# Worked Problems on a Nanobody and an Acidic, Phe-Studded Surface

## The Surface in Question

The surface to be covered is mostly helical, rich in acidic side chains and dotted with greasy ones. It belongs to a large polyvalent protein-associated domain-containing protein from Bacteroides, and the sequence shown may be one domain of it. The binder is a nanobody, numbered here sequentially along its chain rather than by an antibody scheme.

Target sequence: MKKEQIDWQAYRKELLSSLSNERLWSLGCPSGENFHLENIADLEDEIAAIDRGDFDMILEKHEEFPELFDDCLLSDSDFPTTISNNPGEN

Starting nanobody: QVQLQESGGGLVQPGGSLRLSCAASGFTASKYKSRWYRQAPGEEREFVAFISSGGSNTNYADSVKGRFTISRDNGKNTLYLQMNSLKPEDTAVYFCVAQYYSRKESWGQGTQVTVSS

A model of the two together, with the target as the first chain:
């Protein structure tokens, strides 16, 4: 998976959604069951990496599971293009 | 795809022991956190035990502390639950769970444990 193929803001949004759920679930857990705290830390680490531009850390971490990014792939419509109906655009 | 298969369940007398195994395929074990859950008839699934991907961090439900031990053999991609001093209330279907990071859980089909005289 190449980092240029990934919509990192869409991925960040998914991480934030997961983080919100893990935080909620952590509040309802007895201390002996609170594995959600490890999940929270993992999610926070990736969000921080996106915010500092360290996308290679995330790709190396998930190198054996690239399908994590399947819903966050950029397409041709995500890039500026010259449309034939609009010739002469810069 | 991650696939999980539990084994080692059965009928045992109170005070007895069983060791459950969960064979995993389709993943590098060092990247997965793992858990055991159980479900008695007519009840919700309940957390039993957790082990970190490296094996150094474990947690247990209060009802099983001191009696159950979770472990893993990353070389064999196998998760274990050693159950000692079994009680009738431990009767349930036991499920292993592997979680890659915080996002994708895979569940086994379950193995029945019955503790009865």
């Amino acid at each position: 998976m190449k980092k240029e193929q990934i919509d990192w803001q869409a991925y960040r949004k998914e991480l934030l959604s997961s983080l919100s759920n893990e935080r909620l679930w952590s509040l309802g857990c007895p201390s002996g069951e609170n594995f959600h705290l490890e999940n929270i830390a993992d999610l926070e680490d990736e969000i921080a990496a996106i915010d500092r531009g360290d996308f290679d850390m995330i790709l190396e971490k998930h190198e054996e599971f690239p399908e994590l990014f399947d819903d966050c792939l950029l397409s041709d419509s995500d890039f500026p293009t010259t449309i034939s109906n609009n010739p002469g655009e810069n | 795809q991650v696939q999980l298969q539990e084994s080692g369940g059965g009928l045992v007398q109170p005070g007895g022991s069983l060791r459950l195994s969960c064979a995993a395929s389709g993943f590098t074990a060092s990247k997965y956190k793992s858990r055991w859950y159980r479900q008695a008839p007519g009840e919700e699934r309940e957390f039993v035990a957790f082990i970190s991907s490296g094996g150094s961090n474990t947690n247990y439900a209060d009802s099983v502390k001191g009696r159950f031990t979770i472990s893993r053999d990353n070389g064999k991609n196998t998760l274990y639950l050693q159950m000692n001093s079994l009680k009738p209330e431990d009767t349930a279907v036991y499920f292993c769970v592997a979680q890659y990071y915080s996002r994708k859980e895979s569940w086994g089909q379950g193995t029945q444990v019955t503790v009865s005289s």

On the target, helices supply Glu14, Leu15, Ser18, Glu33, Phe35, Glu38, Asn39, Asp42, Leu43, His62 and Leu68, while loops supply Asn34, Glu63, Glu64 and Phe65. Two kinds of chemistry are therefore on offer: negative charge, and exposed nonpolar or aromatic surface. Nothing here has been tested at the bench; the structures and the effects on binding are all a model's predictions. The starting nanobody has no confidently modelled pose, so its contacts are unknown.

## The CDR3 Tip and the Edge of CDR2

Problem: The starting nanobody is the first running best. Its Tyr100 sits in CDR3, and its partners on the target cannot yet be read. So if I introduce Tyr100→Gly, does predicted binding go down?

Solution: Yes, it is predicted to drop, and the running best stays as it is. The mutant has no reliable pose either, so no contact explains the result. Glycine does remove the whole aromatic side chain, which may cost nonpolar surface.

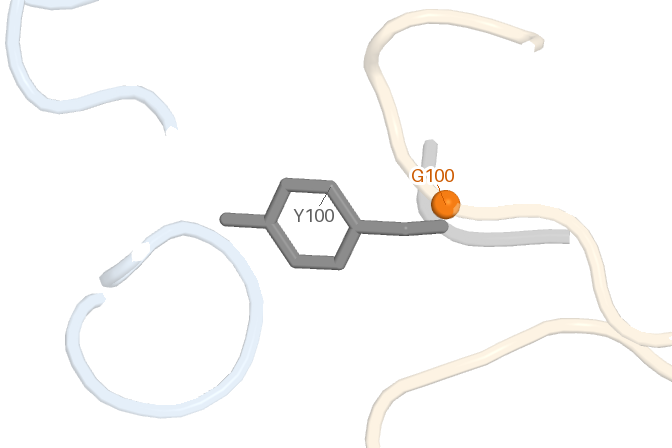
Tyr100→Gly, with the old side chain gray and the new one orange; target residues would be blue, but none is close enough to be drawn. Each close-up shows one of several predicted models, with close polar atoms joined by dashes; a bond that most other predictions lack is treated as absent in the text.

Problem: Asn57 is in CDR2 and Lys104 is in CDR3, and the contacts of both are still undefined. Could you give me your best estimate of whether Asn57→Asp with Lys104→Gln strengthens, weakens or preserves binding to the target?

Solution: Strengthens, by this computed estimate, and both replacements are carried forward. A confident pose now appears. Asp57 lies near the target's Glu38, a like charge that should not help by itself, and Gln104 has no steady partner. The contacts leave the gain unexplained, and the two replacements cannot be separated.

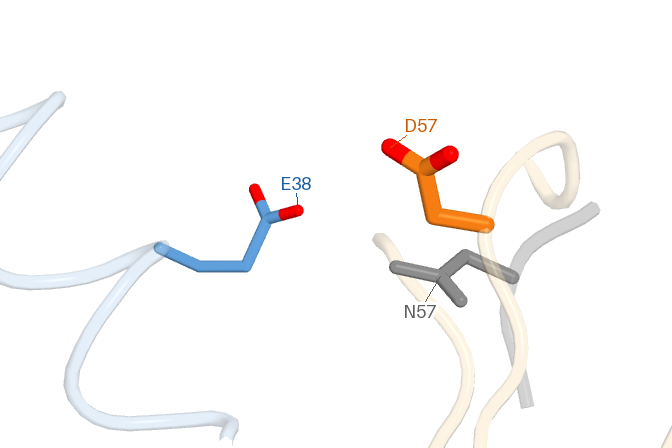
Asn57→Asp beside the target's Glu38.

## CDR1 and CDR3 Across the Helices

Problem: In the running best, Tyr32 of CDR1 packs against the target's Phe65, and Asp57 of CDR2 sits near Glu38 with the same charge. Give me a call on Tyr32→Asn with Asp57→Ser: keep, cut, or indifferent?

Solution: Cut; predicted binding worsens by a large margin, and the running best is unchanged. The model finds no dependable pose for the mutant. Losing an aromatic ring opposite Phe65 is a plausible cost, but the pair was tried together, so neither replacement can be blamed alone.

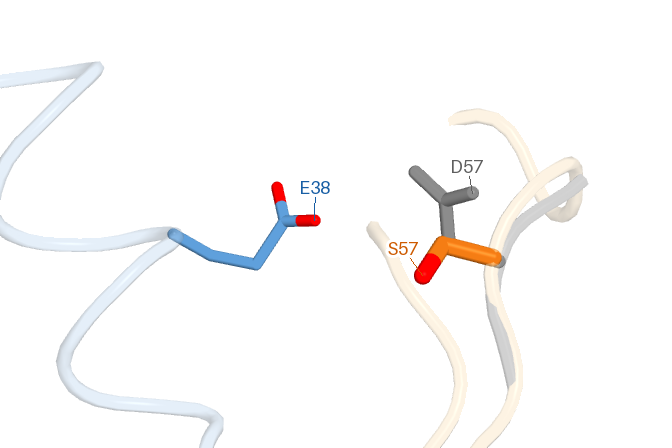
Asp57→Ser near the target's Glu38, with the mutant laid onto the earlier design's pose.

Problem: Two CDR3 neighbours are next. Ser102 packs on the target's Asn39, Asp42 and Leu43 and hydrogen-bonds to Asp42 through both backbone and side chain. Arg103 hydrogen-bonds to Tyr11 and packs on Tyr11 and Leu68. So if I introduce Ser102→Gly and Arg103→Gly, does predicted binding go down?

Solution: Yes, it is predicted to drop steeply, so the running best stands. No trustworthy pose remains. Both side chains that met the target are gone, which probably matters, though how the loss divides between them is unknown.

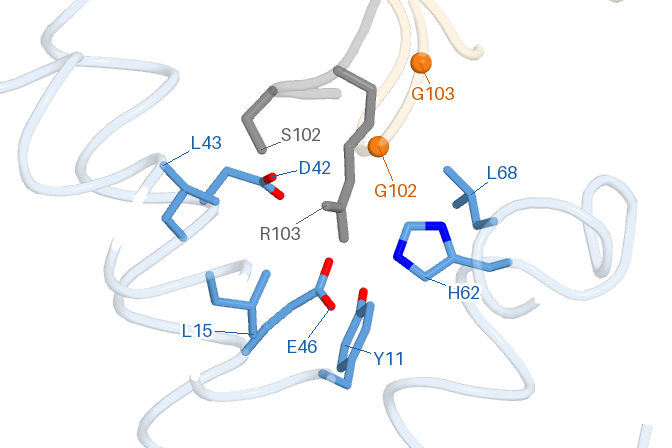
Ser102→Gly and Arg103→Gly near the target's Asp42, Leu43, Tyr11 and Leu68, with the mutant laid onto the earlier design's pose.

Problem: Arg35, in CDR1, packs on the target's Phe35. Gln99, in CDR3, makes only marginal contact with Phe35 and Asn39. Could you give me your best estimate of whether Arg35→Asn with Gln99→Ser strengthens, weakens or preserves binding to the target?

Solution: Weakens, by this computed estimate, and severely; the running best is kept. The mutant's contacts cannot be read with confidence. Both new side chains are shorter, so less surface may be available to Phe35, but the pair does not reveal which change matters more.

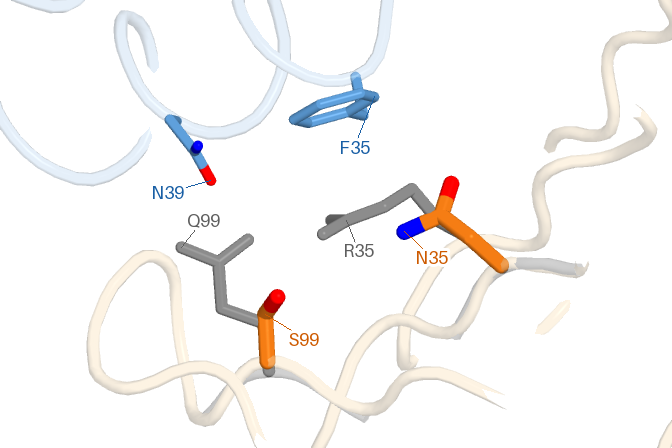
Arg35→Asn and Gln99→Ser beside the target's Phe35 and Asn39, with the mutant laid onto the earlier design's pose.

## The Paired Tyrosines of CDR3 and Their Neighbours

Problem: With a pose in hand, Tyr100 can be seen hydrogen-bonding to the target's His62 and packing on His62, Phe65 and Leu68. Asp57 still sits near Glu38. Give me a call on Asp57→Val with Tyr100→Ala: keep, cut, or indifferent?

Solution: Cut; predicted binding worsens greatly, and the running best holds its place. No confident arrangement is left to inspect. Alanine is much smaller than tyrosine and may leave the Phe65 and Leu68 area poorly filled. Valine removes the like charge near Glu38, yet that brings no visible rescue.

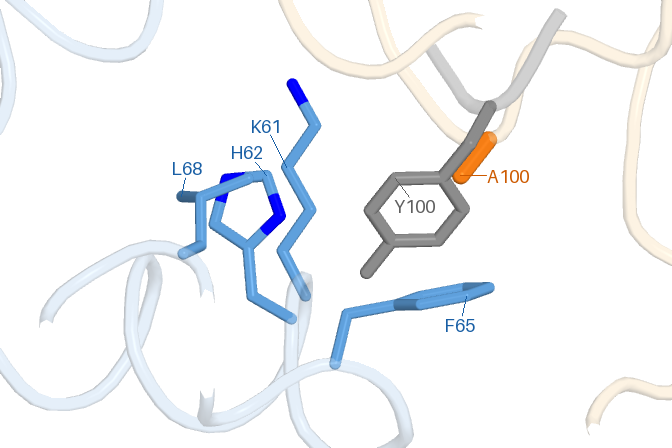
Tyr100→Ala near the target's His62, Phe65 and Leu68.

Problem: Phe50, in CDR2, packs on the target's Phe35 and Glu38. Tyr101, in CDR3, packs on Asp42, Lys61 and His62. So if I introduce Phe50→Arg and Tyr101→Gln, does predicted binding go down?

Solution: Yes, a drop is predicted, and the running best survives. The mutant's pose is too uncertain to show new contacts. Arginine could in principle suit Glu38, but both replacements give up an aromatic ring, which may be the greater cost. Their separate shares are unknown.

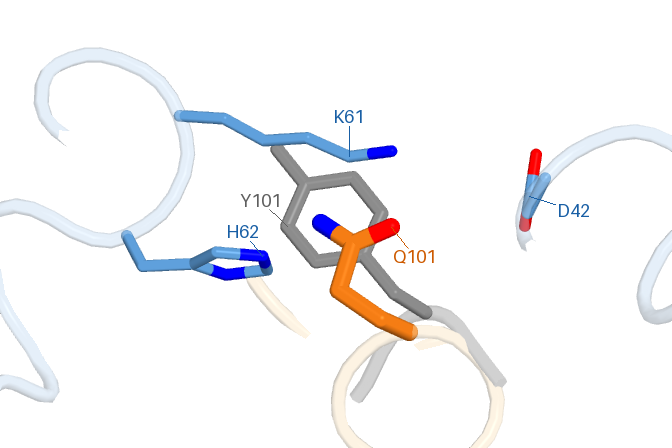
Tyr101→Gln beside the target's Asp42, Lys61 and His62.

Problem: Now Tyr101 changes alone, from the same packing on the target's Asp42, Lys61 and His62. Could you give me your best estimate of whether Tyr101→His strengthens, weakens or preserves binding to the target?

Solution: Weakens, by this computed estimate, and by a lot; the running best remains. This time the loss belongs to one replacement. Histidine is still aromatic but smaller, so it may not fill the space tyrosine did. With no confident pose for the mutant, that stays a guess.

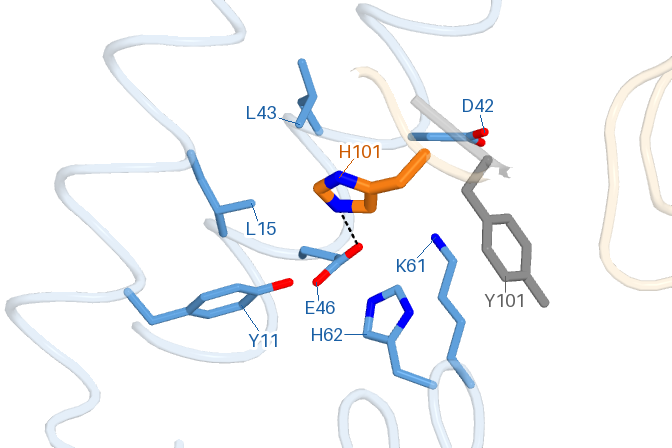
Tyr101→His near the target's Asp42, Lys61 and His62.

Problem: Lys31, in CDR1, forms a salt bridge with the target's Glu64, and its side chain hydrogen-bonds to the backbone of Lys61. Asp57 stays near Glu38, and Tyr101 packs on Asp42, Lys61 and His62. Give me a call on Lys31→Arg, Asp57→Lys and Tyr101→Ser together: keep, cut, or indifferent?

Solution: Cut; predicted binding worsens heavily, and none of the three is carried forward. No firm pose is found. Arginine keeps the positive charge and Lys57 would even oppose Glu38, so charge alone does not account for the result. Losing the ring at position 101 may contribute.

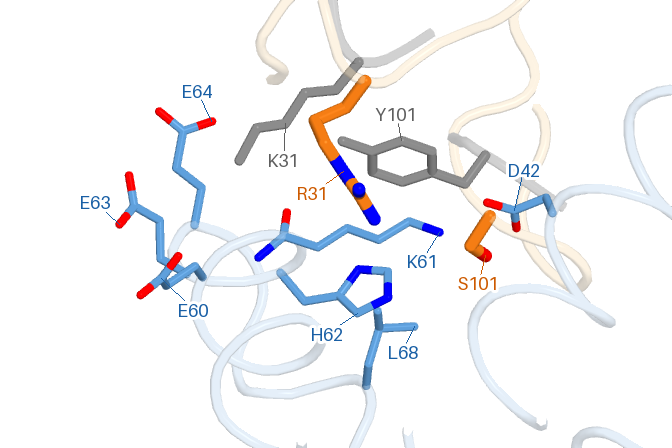
Lys31→Arg and Tyr101→Ser near the target's Glu64, Lys61, Asp42 and His62, with the mutant laid onto the earlier design's pose.

Problem: Three contact residues change at once. Tyr32 packs on the target's Phe65, Arg35 on Phe35, and Tyr101 on Asp42, Lys61 and His62. So if I introduce Tyr32→Trp, Arg35→Lys and Tyr101→Asp, does predicted binding go down?

Solution: Yes, a large drop is predicted, and the running best is untouched. The model offers no confident contacts for the mutant. An acid at position 101 would come close to the target's Asp42, a likely source of repulsion, but the other two replacements could also contribute.

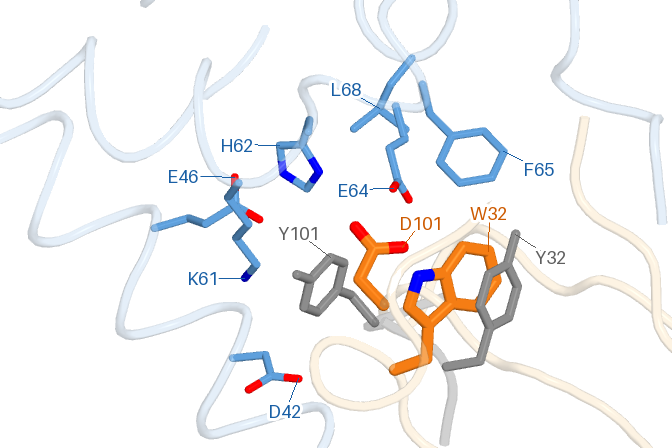
Tyr32→Trp and Tyr101→Asp near the target's Phe65, Asp42 and His62.

Problem: Both tyrosines now change together. Tyr100 hydrogen-bonds to the target's His62 and packs on His62, Phe65 and Leu68; Tyr101 packs on Asp42, Lys61 and His62. Could you give me your best estimate of whether Tyr100→Leu with Tyr101→His strengthens, weakens or preserves binding to the target?

Solution: Strengthens, by this computed estimate, and the pair joins the running best. Leu100 packs on Phe65 and His101 on Leu68. Elsewhere, Val2 gains packing on Phe65, Thr28 gains a backbone hydrogen bond to Glu64, and Lys31 shifts its salt bridge from Glu64 to Glu63. Ser102 loses its packing on Asn39 and its backbone hydrogen bond to Asp42. Since His101 alone looked poor beside Tyr100, its value seems to depend on its neighbour.

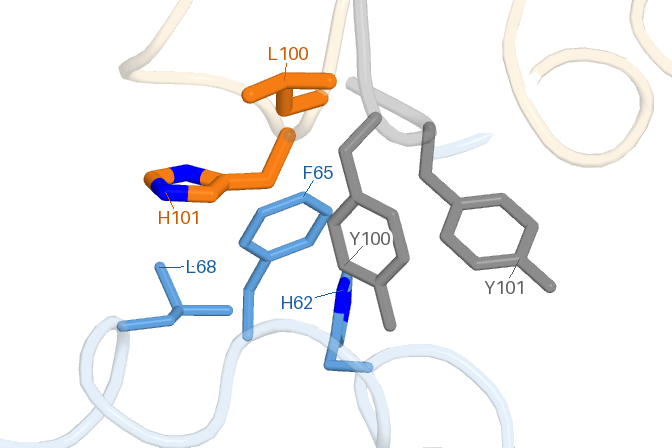
Tyr100→Leu and Tyr101→His near the target's His62, Phe65 and Leu68, with the old binder laid onto the new pose.

## CDR2 Beside Gly32 and Phe35

Problem: Asn59, in CDR2, makes only a glancing contact with the target's Gly32. Give me a call on Asn59→Arg: keep, cut, or indifferent?

Solution: Keep; predicted binding improves, and Arg59 enters the running best. Its side chain packs on Glu33, Asn34 and Phe35 and hydrogen-bonds to the backbone of Asn34. Asp57 also packs on Glu38, Tyr60 gains a backbone-to-backbone hydrogen bond with Gly32, and Ser102 hydrogen-bonds to Ser18. A long, positive side chain plausibly suits this acidic edge.

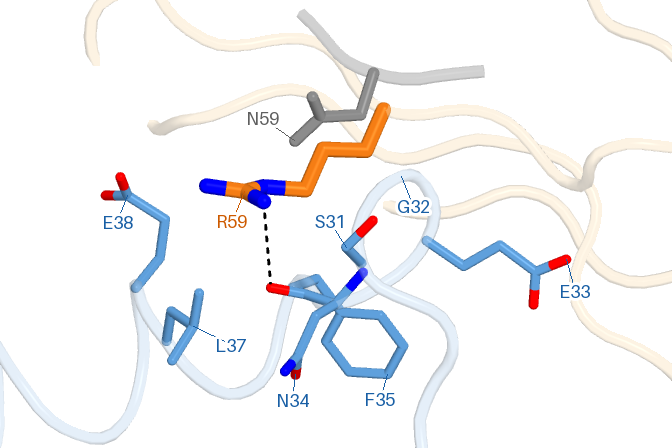
Asn59→Arg reaching the target's Glu33, Asn34 and Phe35.

Problem: Phe50 packs on the target's Phe35 and Glu38, Leu100 packs on Phe65, and Arg103 forms a salt bridge with Glu14. So if I introduce Phe50→Tyr, Leu100→Tyr and Arg103→Asn, does predicted binding go down?

Solution: Yes, it is predicted to fall far, and the running best stays. Tyr50 packs on Phe35 and hydrogen-bonds to Glu38, Tyr100 still packs on Phe65, and Asn103 hydrogen-bonds to Ser18. Gln99 gains a hydrogen bond to Asn39, while the link between Tyr60 and Gly32 disappears. Losing the charge pair with Glu14 may hurt, but three replacements share the result.

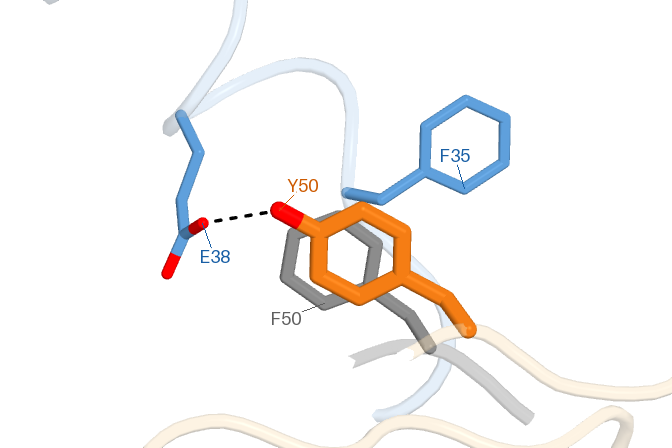
Phe50→Tyr beside the target's Phe35 and Glu38.

## The Polar Contacts of CDR3 and the CDR2 Turn

Problem: Ser102 in CDR3 now hydrogen-bonds to the target's Ser18. Could you give me your best estimate of whether Ser102→Asn strengthens, weakens or preserves binding to the target?

Solution: Preserves it, by this computed estimate, so the running best keeps Ser102. Asn102 also hydrogen-bonds to Ser18 and adds packing on Leu43, while Gln99 gains a hydrogen bond to Asn39. Both side chains are small and polar, which may be why they are interchangeable here.

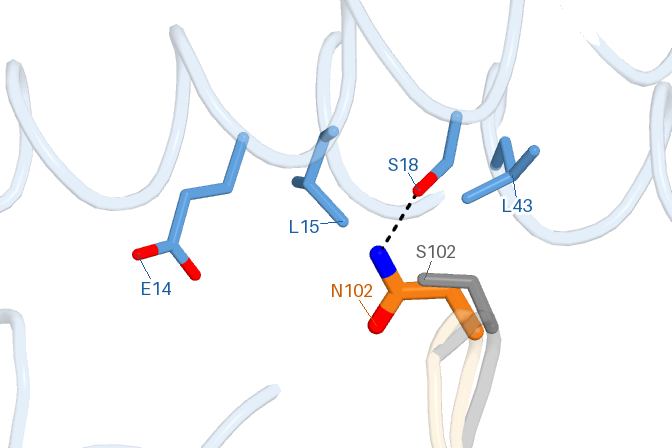
Ser102→Asn near the target's Ser18 and Leu43.

Problem: Ala29 in CDR1 and Gly54 in CDR2 have no steady partner on the target. Asp57 packs on Glu38 despite the matching charge. Give me a call on Ala29→Leu, Gly54→Asp and Asp57→Glu together: keep, cut, or indifferent?

Solution: Keep; predicted binding improves, and all three replacements are carried forward. Leu29 and Asp54 still touch nothing steadily, and Glu57 remains near Glu38 without the packing. The one new contact is Lys33 packing on Asn39. These contacts do not explain the gain, and no single replacement earns the credit.

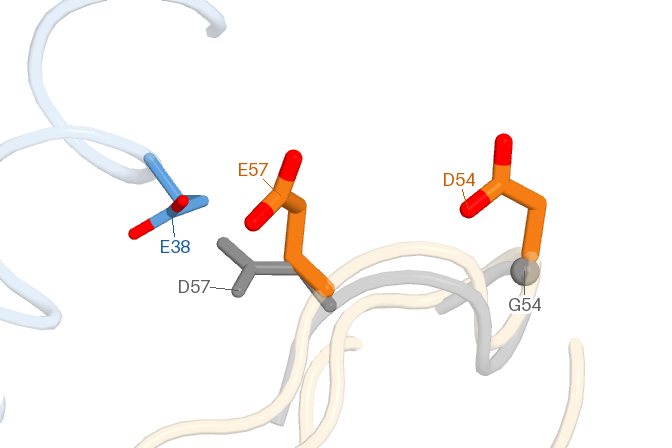
Gly54→Asp and Asp57→Glu near the target's Glu38.

## The Phe35 and Phe65 Patches

Problem: Phe50 packs on the target's Phe35 and Glu38, and this time it changes alone. So if I introduce Phe50→Met, does predicted binding go down?

Solution: Yes, a large drop is predicted, and Phe50 stays in the running best. Met50 packs on the same two residues; Arg59 adds packing on Glu38, and His101 on Tyr11 and His62. The contact list therefore hides the cost. Methionine is nonpolar but not aromatic, so the ring itself may matter beside Phe35.

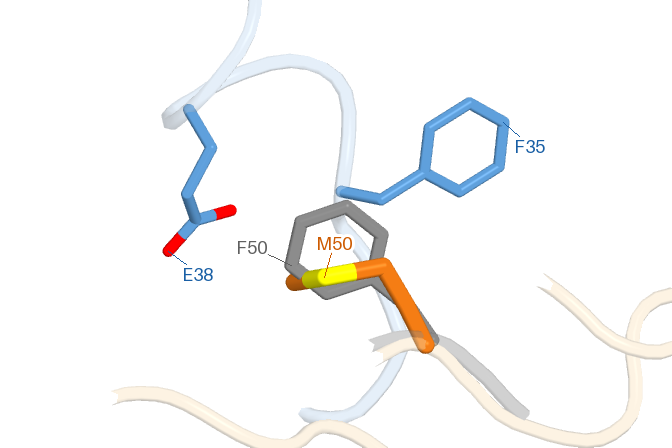
Phe50→Met beside the target's Phe35 and Glu38.

Problem: Leu100, in CDR3, packs on the target's Phe65. Could you give me your best estimate of whether Leu100→Ser strengthens, weakens or preserves binding to the target?

Solution: Weakens, by this computed estimate, and strongly; Leu100 remains in the running best. Ser100 still packs on Phe65 and gains a backbone hydrogen bond to His62, while His101 packs on Leu15. Serine is small and polar, so it probably offers Phe65 too little nonpolar surface, and the added hydrogen bond does not make up for it.

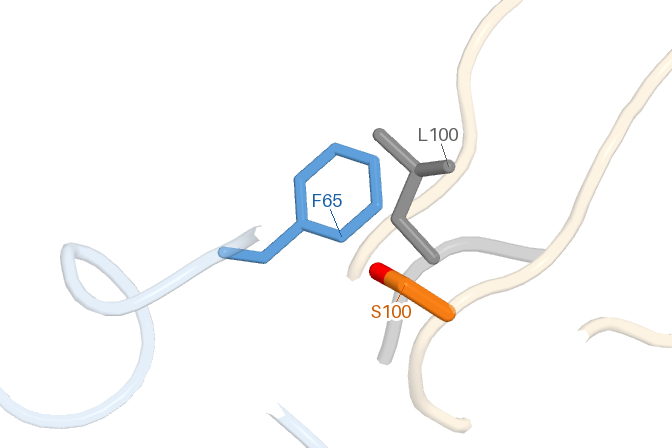
Leu100→Ser beside the target's Phe65.

Problem: Gln99 makes slight contact with the target's Asn39, and Leu100 packs on Phe65. Give me a call on Gln99→Tyr with Leu100→Ile: keep, cut, or indifferent?

Solution: Cut; predicted binding worsens, and the running best is retained. Tyr99 packs on Asn39, Ile100 packs on Phe65, and Gln104 gains packing on Leu68, but Lys33 loses its packing on Asn39. The bulkier Tyr99 may crowd Lys33. The isoleucine could equally be at fault, and the pair does not settle it.

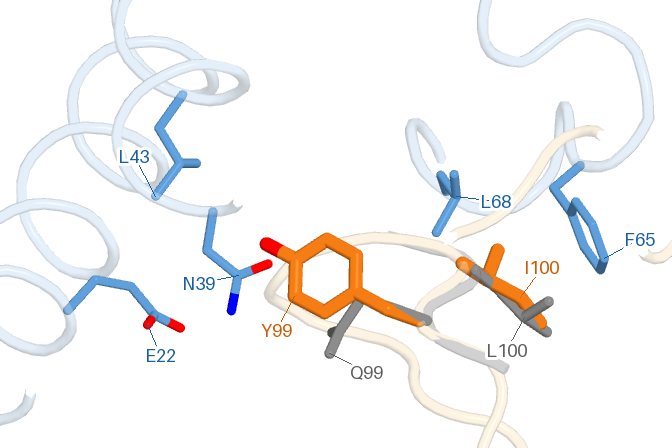
Gln99→Tyr and Leu100→Ile near the target's Asn39 and Phe65.

Problem: Lys31 forms a salt bridge with the target's Glu63. Tyr32 hydrogen-bonds to Glu64 and packs on Phe65, and Phe50 packs on Phe35 and Glu38. So if I introduce Lys31→Asn, Tyr32→Ser and Phe50→Tyr, does predicted binding go down?

Solution: Yes, it is predicted to drop, and the running best is unchanged. Asn31 hydrogen-bonds to Glu64, Ser32 has no steady partner, and Tyr50 keeps the packing of Phe50. Gln99 gains a hydrogen bond to Asn39, and His101 packs on Phe65. Losing a positive charge and an aromatic ring in CDR1 likely contributes, though the shares are unresolved.

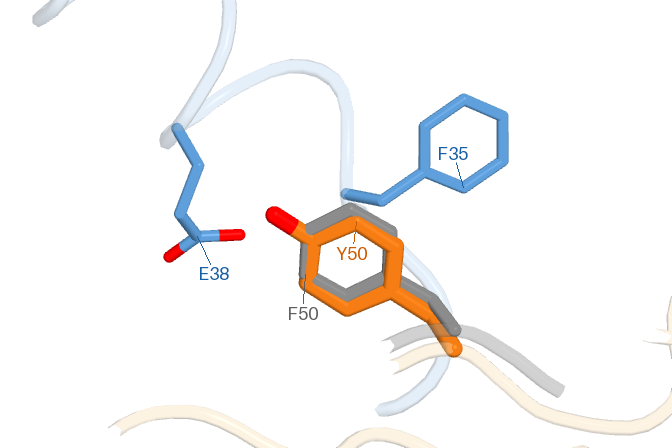
Phe50→Tyr beside the target's Phe35 and Glu38.

## The Assembled Interface

The overall best is the running best that carries Leu29, Asp54, Glu57, Arg59, Leu100, His101 and Gln104. Its pose is confident, and its predicted binding is far better than that of the starting nanobody.

Final nanobody: QVQLQESGGGLVQPGGSLRLSCAASGFTLSKYKSRWYRQAPGEEREFVAFISSDGSETRYADSVKGRFTISRDNGKNTLYLQMNSLKPEDTAVYFCVAQLHSRQESWGQGTQVTVSS

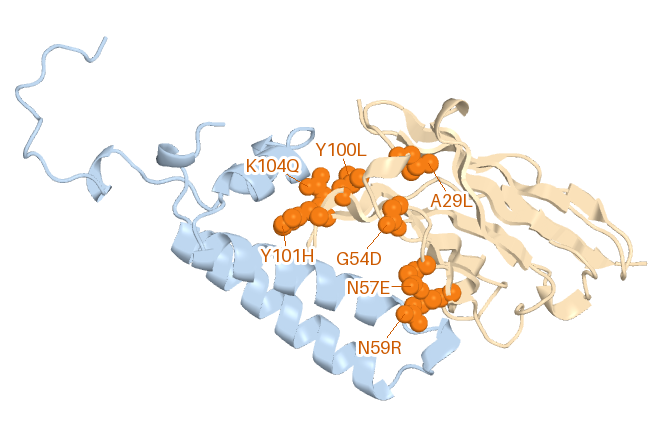
The whole final complex, with the target pale blue, the binder pale orange, and the side chains that differ from the start shown as orange spheres.

## What This Target Wants From a Binder

The predictions favor a binder that meets the target's two phenylalanines with nonpolar surface and its acids with positive charge. Opposite Phe65, position 100 wants a sizeable nonpolar side chain: leucine serves well, and serine alone is costly. Tyr32 borders the same patch, and every mutant that loses it does worse, though always alongside other changes. Opposite Phe35, position 50 favors phenylalanine. Methionine alone is a large loss, while tyrosine has appeared only in poor combinations.

Around the acids, Arg59 is the clearest single gain, and in the final pose it also forms a salt bridge with Glu38. Lys31 pairs with Glu63, Lys33 with Asp42, and Arg103 with Glu14. Replacing Lys31 or Arg103 accompanies losses, but never in isolation, and Lys33 is untested. Arg35, packed on Phe35, carries the same doubt. Position 102 accepts serine or asparagine.

Some lessons stay open. His101 looks poor beside Tyr100 but acceptable beside Leu100, so these two positions are best chosen together. An acid at position 57 appears in improved designs despite lying near Glu38, and the contacts do not say why. What the predictions advise against is shrinking the side chain at position 100, giving up the aromatic ring at position 50, and judging a replacement by its contact list alone.